Interviewer: The target is a FlgN family protein from Thermodesulfobium.

Target sequence: MKLLDDAVDILEQEKDILIADDVKGLVEITQKKEKVFKLLENALKNRRFLPSEKKEVLSRLEEIKKLNERNMHLLSVAKALNEYTLKICGIPMLEGKPIQNFSFEAKI

Starting binder: MSEEKLIDAILEVIMIFFSIEDLIEALKSGNVTKEDKEELKELDKRIKELKKEVVEILENDPDSKETQGLYSYFMSVVKDFKIVKRRIKRR

The two are predicted to dock like this:
């Protein structure tokens, strides 16, 4: 099923983007990922599979789920490292985003 | 981060739906095995765990069409599961 291959490919591209800390690439891949997974959801919800095909699809979905979990972890690490870097440089952070007006929150 | 959690939940709902279809086919054939009953128990556990995740996703982004769609799909699967669970336990 081509959509299952597309899902694996997009998640592997996202991995490379996350490792490279490519913020612009992350925005672009997120939009593509949303489209790919929406198409996959619709295809699977509307389709009947033979028992042997269903076993293969379930195995492929488990792989895709593991890849997505890996990418969630990579994103969490990337956000934590970005927050730590900005903290050392004296730029306050709120939930992984730089905040120019963070000082009015009266922390410090 | 909510996008990755949304995708994870959607995939889990789909996988659970396929497992429920297997149990429905077992009921229709009249051949509910010990392995099918063990699968029913595991699905019950997976659905309870997934419910917590779906509720969290909905609470964090309640106005998203994607989040509302996940909730609707999940509840449909839960409804089917409850019917299957009741019928298997009556046997």
């Amino acid at each position: 099923m081509k959509l299952l291959d597309d899902a694996v490919d997009i998640l592997e591209q996202e991995k490379d983007i996350l490792i490279a800390d490519d913020v612009k690439g992350l925005v672009e891949i997120t939009q593509k990922k949303e489209k790919v997974f929406k198409l996959l959801e619709n295809a699977l919800k509307n389709r009947r599979f033979l028992p042997s095909e269903k076993k293969e699809v379930l195995s492929r979905l488990e792989e895709i789920k593991k890849l997505n979990e890996r990418n969630m972890h990579l994103l969490s690490v990337a956000k934590a490292l970005n927050e730590y870097t900005l903290k050392i440089c004296g730029i306050p952070m709120l939930e992984g985003k730089p905040i120019q007006n963070f000082s009015f929150e009266a922390k410090i | 981060m909510s996008e990755e959690k949304l995708i994870d939940a959607i995939l889990e709902v789909i996988m659970i739906f396929f497992s429920i279809e297997d149990l429905i086919e077992a009921l229709k054939s009249g051949n509910v095995t010990k392995e099918d009953k063990e699968e029913l128990k595991e699905l019950d556990k997976r659905i309870k765990e997934l419910k917590k995740e779906v509720v969290e996703i909905l609470e964090n982004d309640p106005d998203s069409k994607e989040t509302q769609g996940l909730y609707s799909y999940f509840m449909s699967v839960v409804k089917d599961f409850k019917i299957v669970k009741r019928r298997i336990k009556r046997r």

Designer: Every structure and outcome here is a computed prediction, with nothing measured in a lab.

Interviewer: Take E4->I with L11->Y. Binder E4 pairs with target K33, meets N68 and M72, and sits near like-charged E14. Binder L11 rests against target F37, I64 and K65. Upgrade or downgrade?

Designer: A large predicted downgrade, with no reliable placement of the binder. Tyrosine may crowd the leucine's site, but the two effects can't be separated.

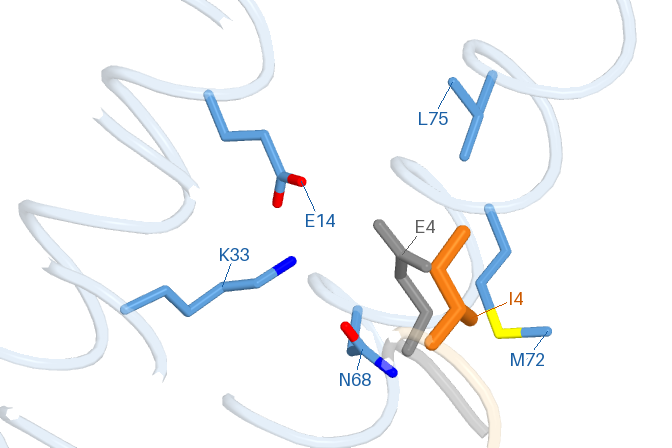
E4->I near target E14, K33, N68 and M72, with the old side chain gray, the new one orange and target residues blue. Only one of the repeated predictions is pictured each time, with dashes for its possible hydrogen bonds; the text follows the consensus of the predictions, so the two can differ.

Interviewer: Binder I7 touches target K33, F37 and N68, while E21 forms salt bridges with target R48 and K54. Would I7->Q with E21->W beat the template, our best design so far?

Designer: Probably not; it is predicted to fall short, and its pose is uncertain. Glutamine brings a polar group to an aromatic neighbour, and tryptophan replaces a complementary charge with bulk. Either could contribute.

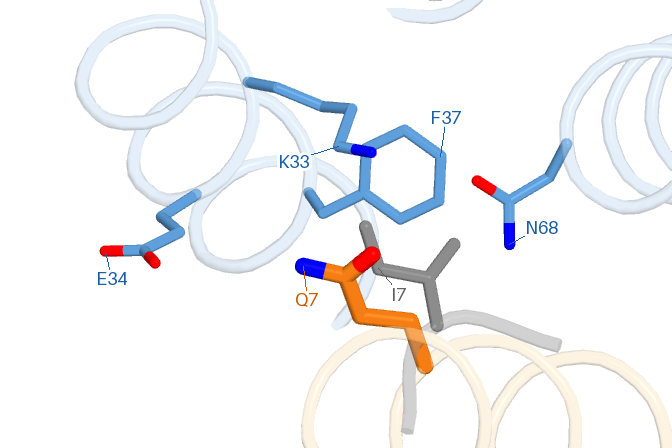
I7->Q with target K33, E34, F37 and N68.

Interviewer: Binder F18 lies against target F49, K54 and L58. Does F18->R hurt or help?

Designer: It hurts predicted binding badly, leaving no dependable pose. Arginine probably suffers from putting a positive charge in a hydrophobic patch beside a lysine.

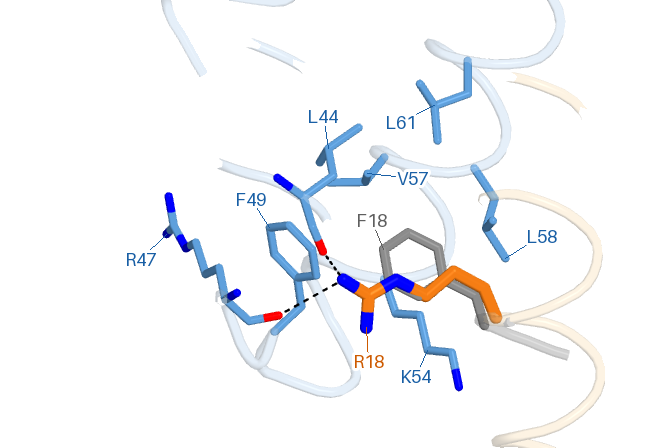
F18->R among target F49, K54, V57 and L58.

Interviewer: Binder D8 pairs with target K65 but sits near acidic E69, and I10 contacts target E41. Is D8->Y with I10->V favourable?

Designer: No, the prediction is unfavourable, and the new contacts can't be trusted. The ring may be too bulky at position 8, or valine may cover less surface.

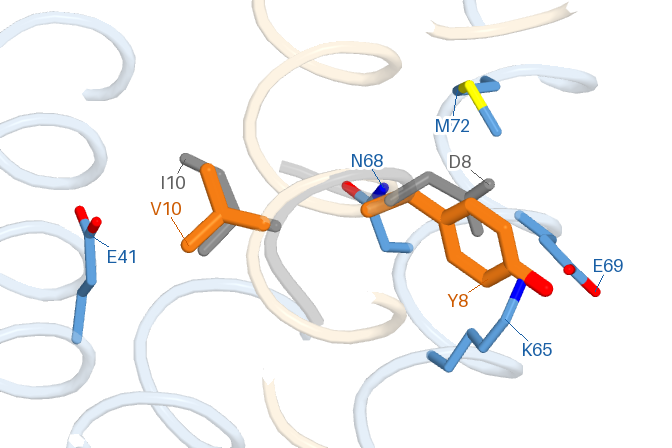
D8->Y and I10->V overlaid on the template's pose, near target E41, K65 and E69.

Interviewer: Now L11->Y with E21->F, changing the binder's leucine against target F37, I64 and K65 and its glutamate by R48 and K54. Upgrade or downgrade?

Designer: A steep computed downgrade, without a convincing complex. Both designs containing Y11 fare very poorly, which suggests crowding there, though each has another mutation.

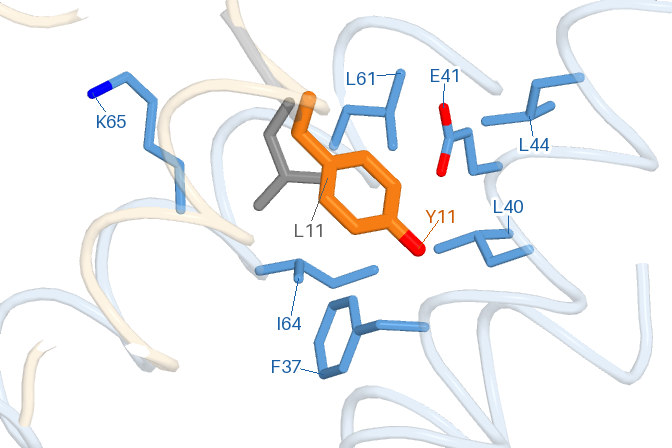
L11->Y overlaid on the template's pose, among target F37, L61, I64 and K65.

Interviewer: Would I10->G with L11->D beat the template? These binder residues cover target E41 and the F37, I64 and K65 patch, respectively.

Designer: Probably not; it is expected to fall far short, with no clear pose. Aspartate would bury a charge among hydrophobic groups, while glycine removes a side chain and may loosen the helix.

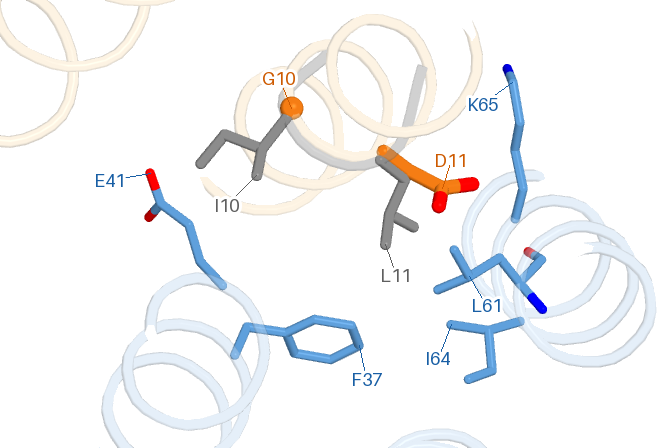
I10->G and L11->D overlaid on the template's pose, near target F37, E41, I64 and K65.

Interviewer: Does D8->S hurt or help? That is the binder aspartate between target K65 and E69.

Designer: It helps predicted binding, and becomes the template. S8 only grazes target K65, N68 and E69, while binder E12 takes up a salt bridge with K65. Serine probably relieves repulsion from E69 without adding the bulk of tyrosine.

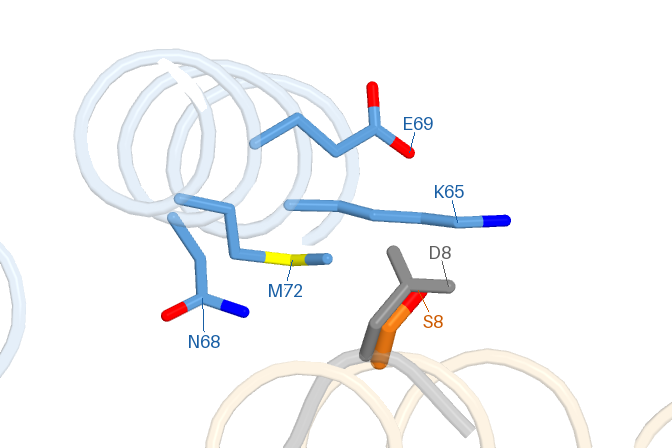
D8->S beside target K65, N68 and E69.

Interviewer: Is E4->Y with F17->M favourable? Binder E4 still meets target K33, N68 and M72, close to E14, and F17 has no lasting contact.

Designer: Yes, strongly favourable in the prediction, and both mutations carry forward. Y4 hydrogen-bonds to target E14, lies against N71, M72 and L75, and keeps the backbone hydrogen bond to N68. Binder M1 now reaches target M72, while M17 just brushes L44. Turning repulsion into a hydrogen bond and covering more surface is a plausible explanation, though Y4 isn't tested alone.

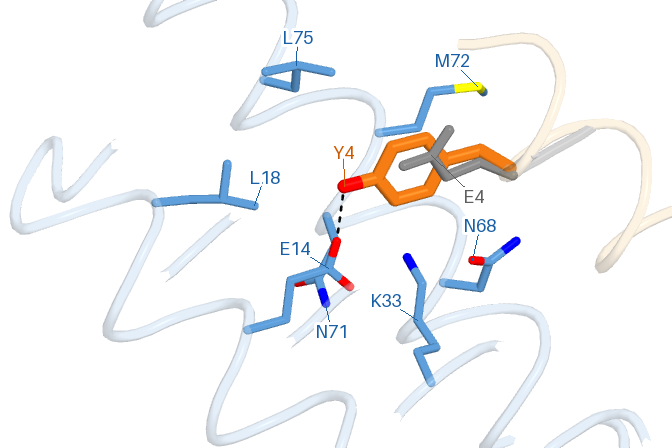
E4->Y among target E14, N68, N71, M72 and L75.

Interviewer: Consider F18->I with E25->D. Binder F18 touches target F49, K54, V57 and L58, and E25 has no stable partner. Upgrade or downgrade?

Designer: A predicted upgrade, and the pair joins the template. I18 keeps those contacts except V57. D25 forms salt bridges with target R48 and K54, while binder E21 loses its bridge to K54. Isoleucine preserves the hydrophobic character that arginine lacks, and aspartate may place its charge better, but the credit can't be divided.

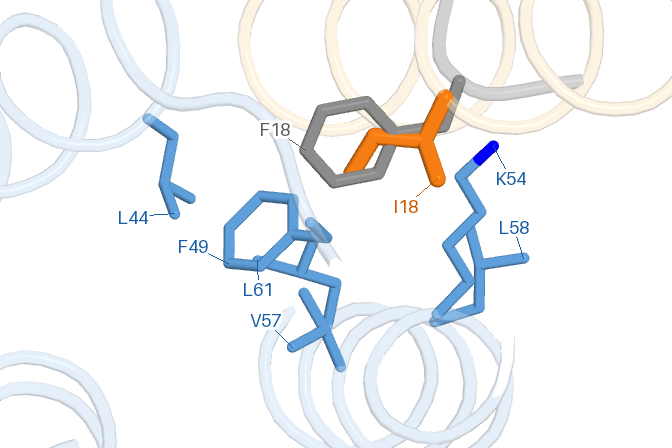
F18->I against target F49, K54, V57 and L58.

Interviewer: Binder E3 now pairs with target K33, and I14 contacts target E41 and L44. Would E3->A with I14->L beat the template?

Designer: Probably not; they come out even in the prediction, so the template stays. A3 loses the bridge, and L14 keeps L44 while trading E41 for K45. The bridge may be dispensable, and leucine seems a fair substitute.

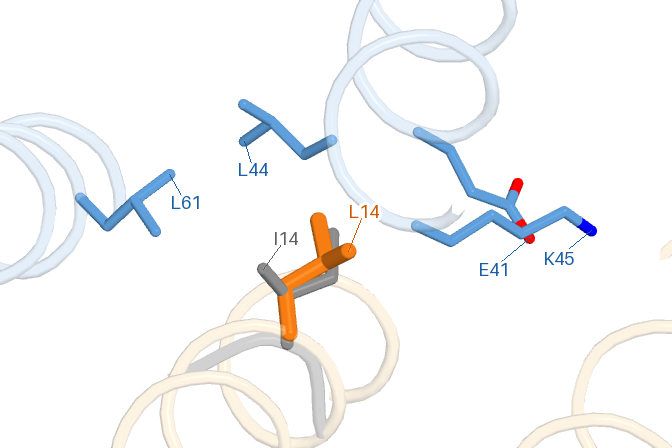
I14->L near target E41, L44 and K45.

Interviewer: Does I7->T with I10->K hurt or help? Binder I7 leans on target K33, F37 and N68, and I10 on E41.

Designer: Neither, as modelled. T7 retains F37 and N68, K10 forms a salt bridge with target E41, and binder E3 loses its bridge to K33. Gains and losses may cancel. Threonine's branched shape resembles isoleucine's, perhaps suiting this site better than glutamine does.

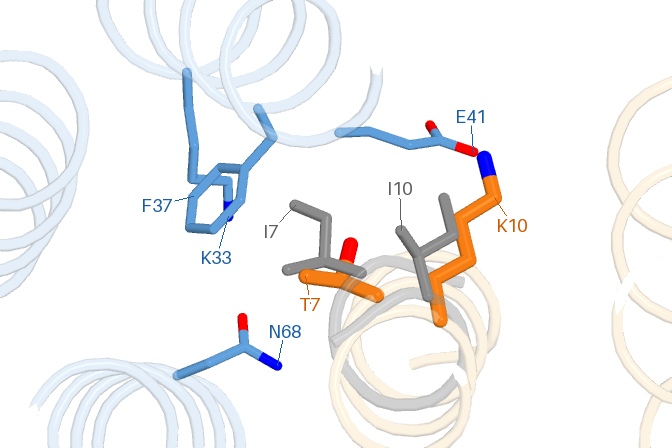
I7->T and I10->K with target K33, F37, E41 and N68.

Interviewer: Is I83->T with R86->K favourable? Both sit on the binder's third helix, without sustained target contact.

Designer: It is predicted to be neutral. The replacements make no lasting contact either, which probably explains it.

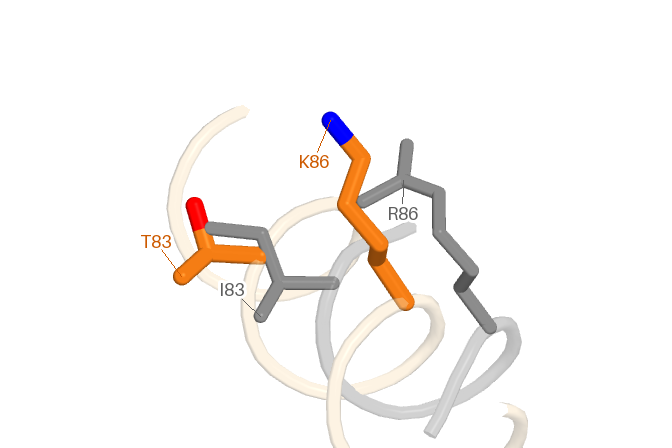
I83->T and R86->K, with no target residue close enough to draw.

Interviewer: Binder E21 now only skims target R48 and K54. Is E21->I an upgrade or a downgrade?

Designer: Neither; a computed sideways move. I21 rests against target N46 and R48, while binder D25 loses its bridge to K54. This template doesn't seem to need an acid at 21.

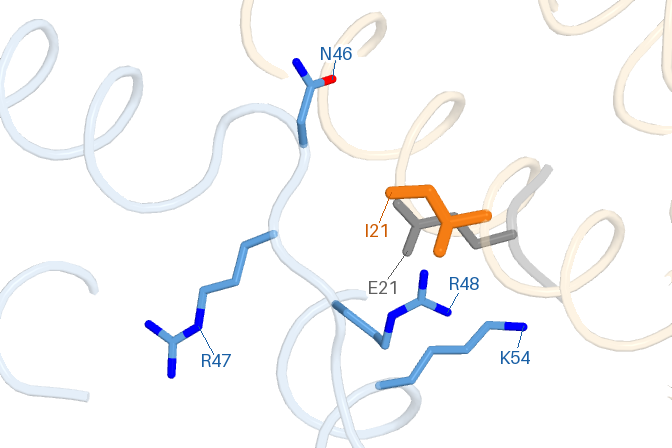
E21->I near target N46, R48 and K54.

Interviewer: Would S2->N with R87->L beat the template? Neither binder residue has a regular partner on the target.

Designer: Probably not; the prediction puts them level. N2 and L87 also stay unengaged, so there is likely little to gain or lose.

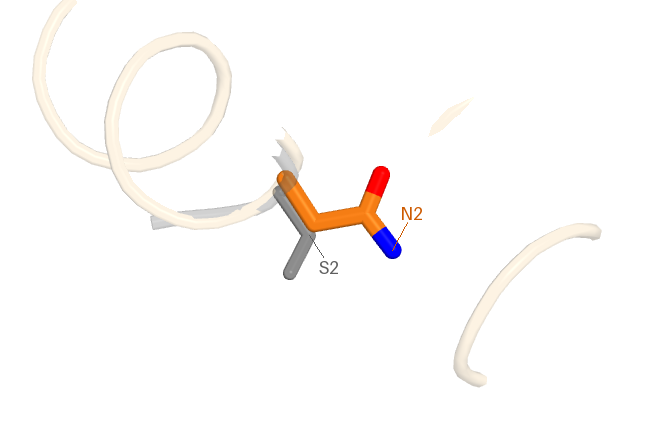
S2->N, with no target residue near enough to show.

Interviewer: Binder I14 contacts target E41 and L44, and Y73, on the third helix, lies against target K45. Does I14->T with Y73->N hurt or help?

Designer: It hurts predicted binding severely, and no trustworthy pose emerges. Both mutations make a side chain smaller and more polar. Lost hydrophobic coverage would fit leucine being tolerated at 14, but losing Y73 could matter as much.

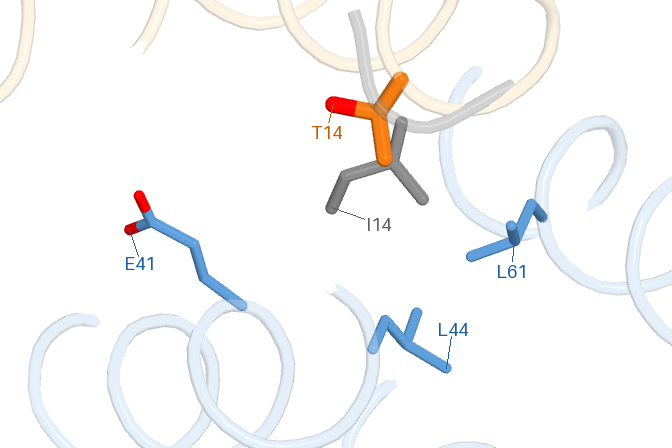
I14->T overlaid on the template's pose, near target E41, L44 and L61.

Interviewer: Is E21->D with E66->Q favourable? Binder E21 has only its faint contact with target R48 and K54, and E66 has nothing persistent.

Designer: Neutral in the prediction. D21 forms salt bridges with both, and Q66 hydrogen-bonds to target E34. The added contacts don't explain the lack of gain.

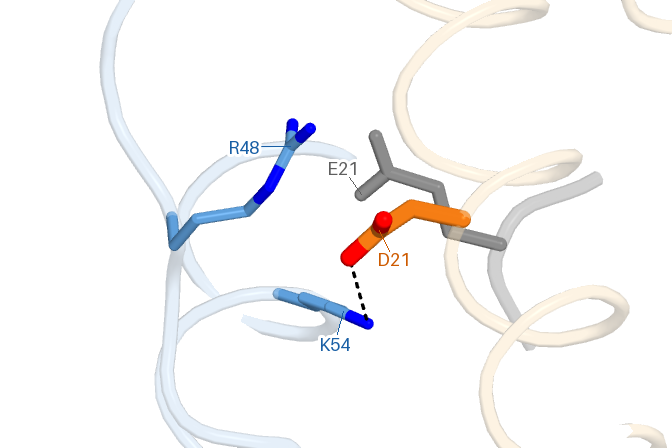
E21->D beside target R48 and K54.

Interviewer: Which design comes out best?

Designer: The one carrying E4->Y, D8->S, F17->M, F18->I and E25->D. It is predicted to bind far better than the start, with a confidently modelled interface.

Its sequence: MSEYKLISAILEVIMIMISIEDLIDALKSGNVTKEDKEELKELDKRIKELKKEVVEILENDPDSKETQGLYSYFMSVVKDFKIVKRRIKRR

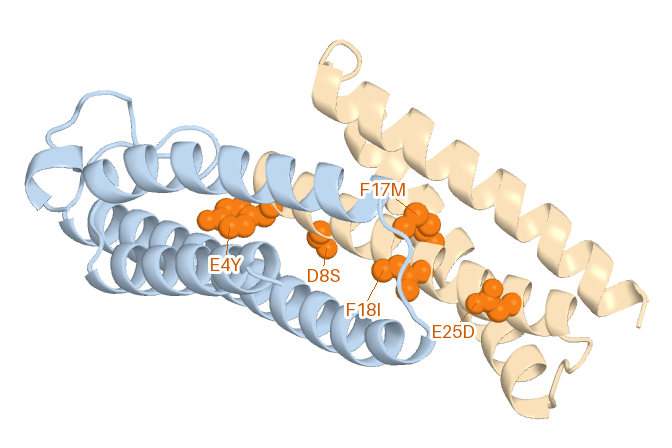
The final complex, with the target pale blue, the binder pale orange and side chains that differ from the start as orange spheres.

Interviewer: What does this target want from a binder?

Designer: The predictions favour a hydrophobic stripe along the binder's first helix: L11 against target F37 and I64, isoleucine or leucine at 14 against L44, M15 against L58 and L61, and a nonpolar residue at 18 against F49 and L58. Binder Y73 adds contact with target K45.

Toward one end, they favour tyrosine at binder position 4, reaching target E14, M72 and L75, and a small neutral residue at 8, where the final model shows serine hydrogen-bonding to target E69. Acids meet the target's positive charges: binder E12 with K65, D22 with K54, and D25 with R48 and K54. Binder positions 3, 7, 10 and 21 allow some variation, and changes at 2, 83, 86 and 87 appear to matter little.

The clearest thing to avoid is arginine at binder position 18. With less certainty, since the mutations come in pairs, the predictions also disfavour tyrosine or aspartate at 11, a bulky ring at 8 or 21, and small polar residues at 14 and 73 together.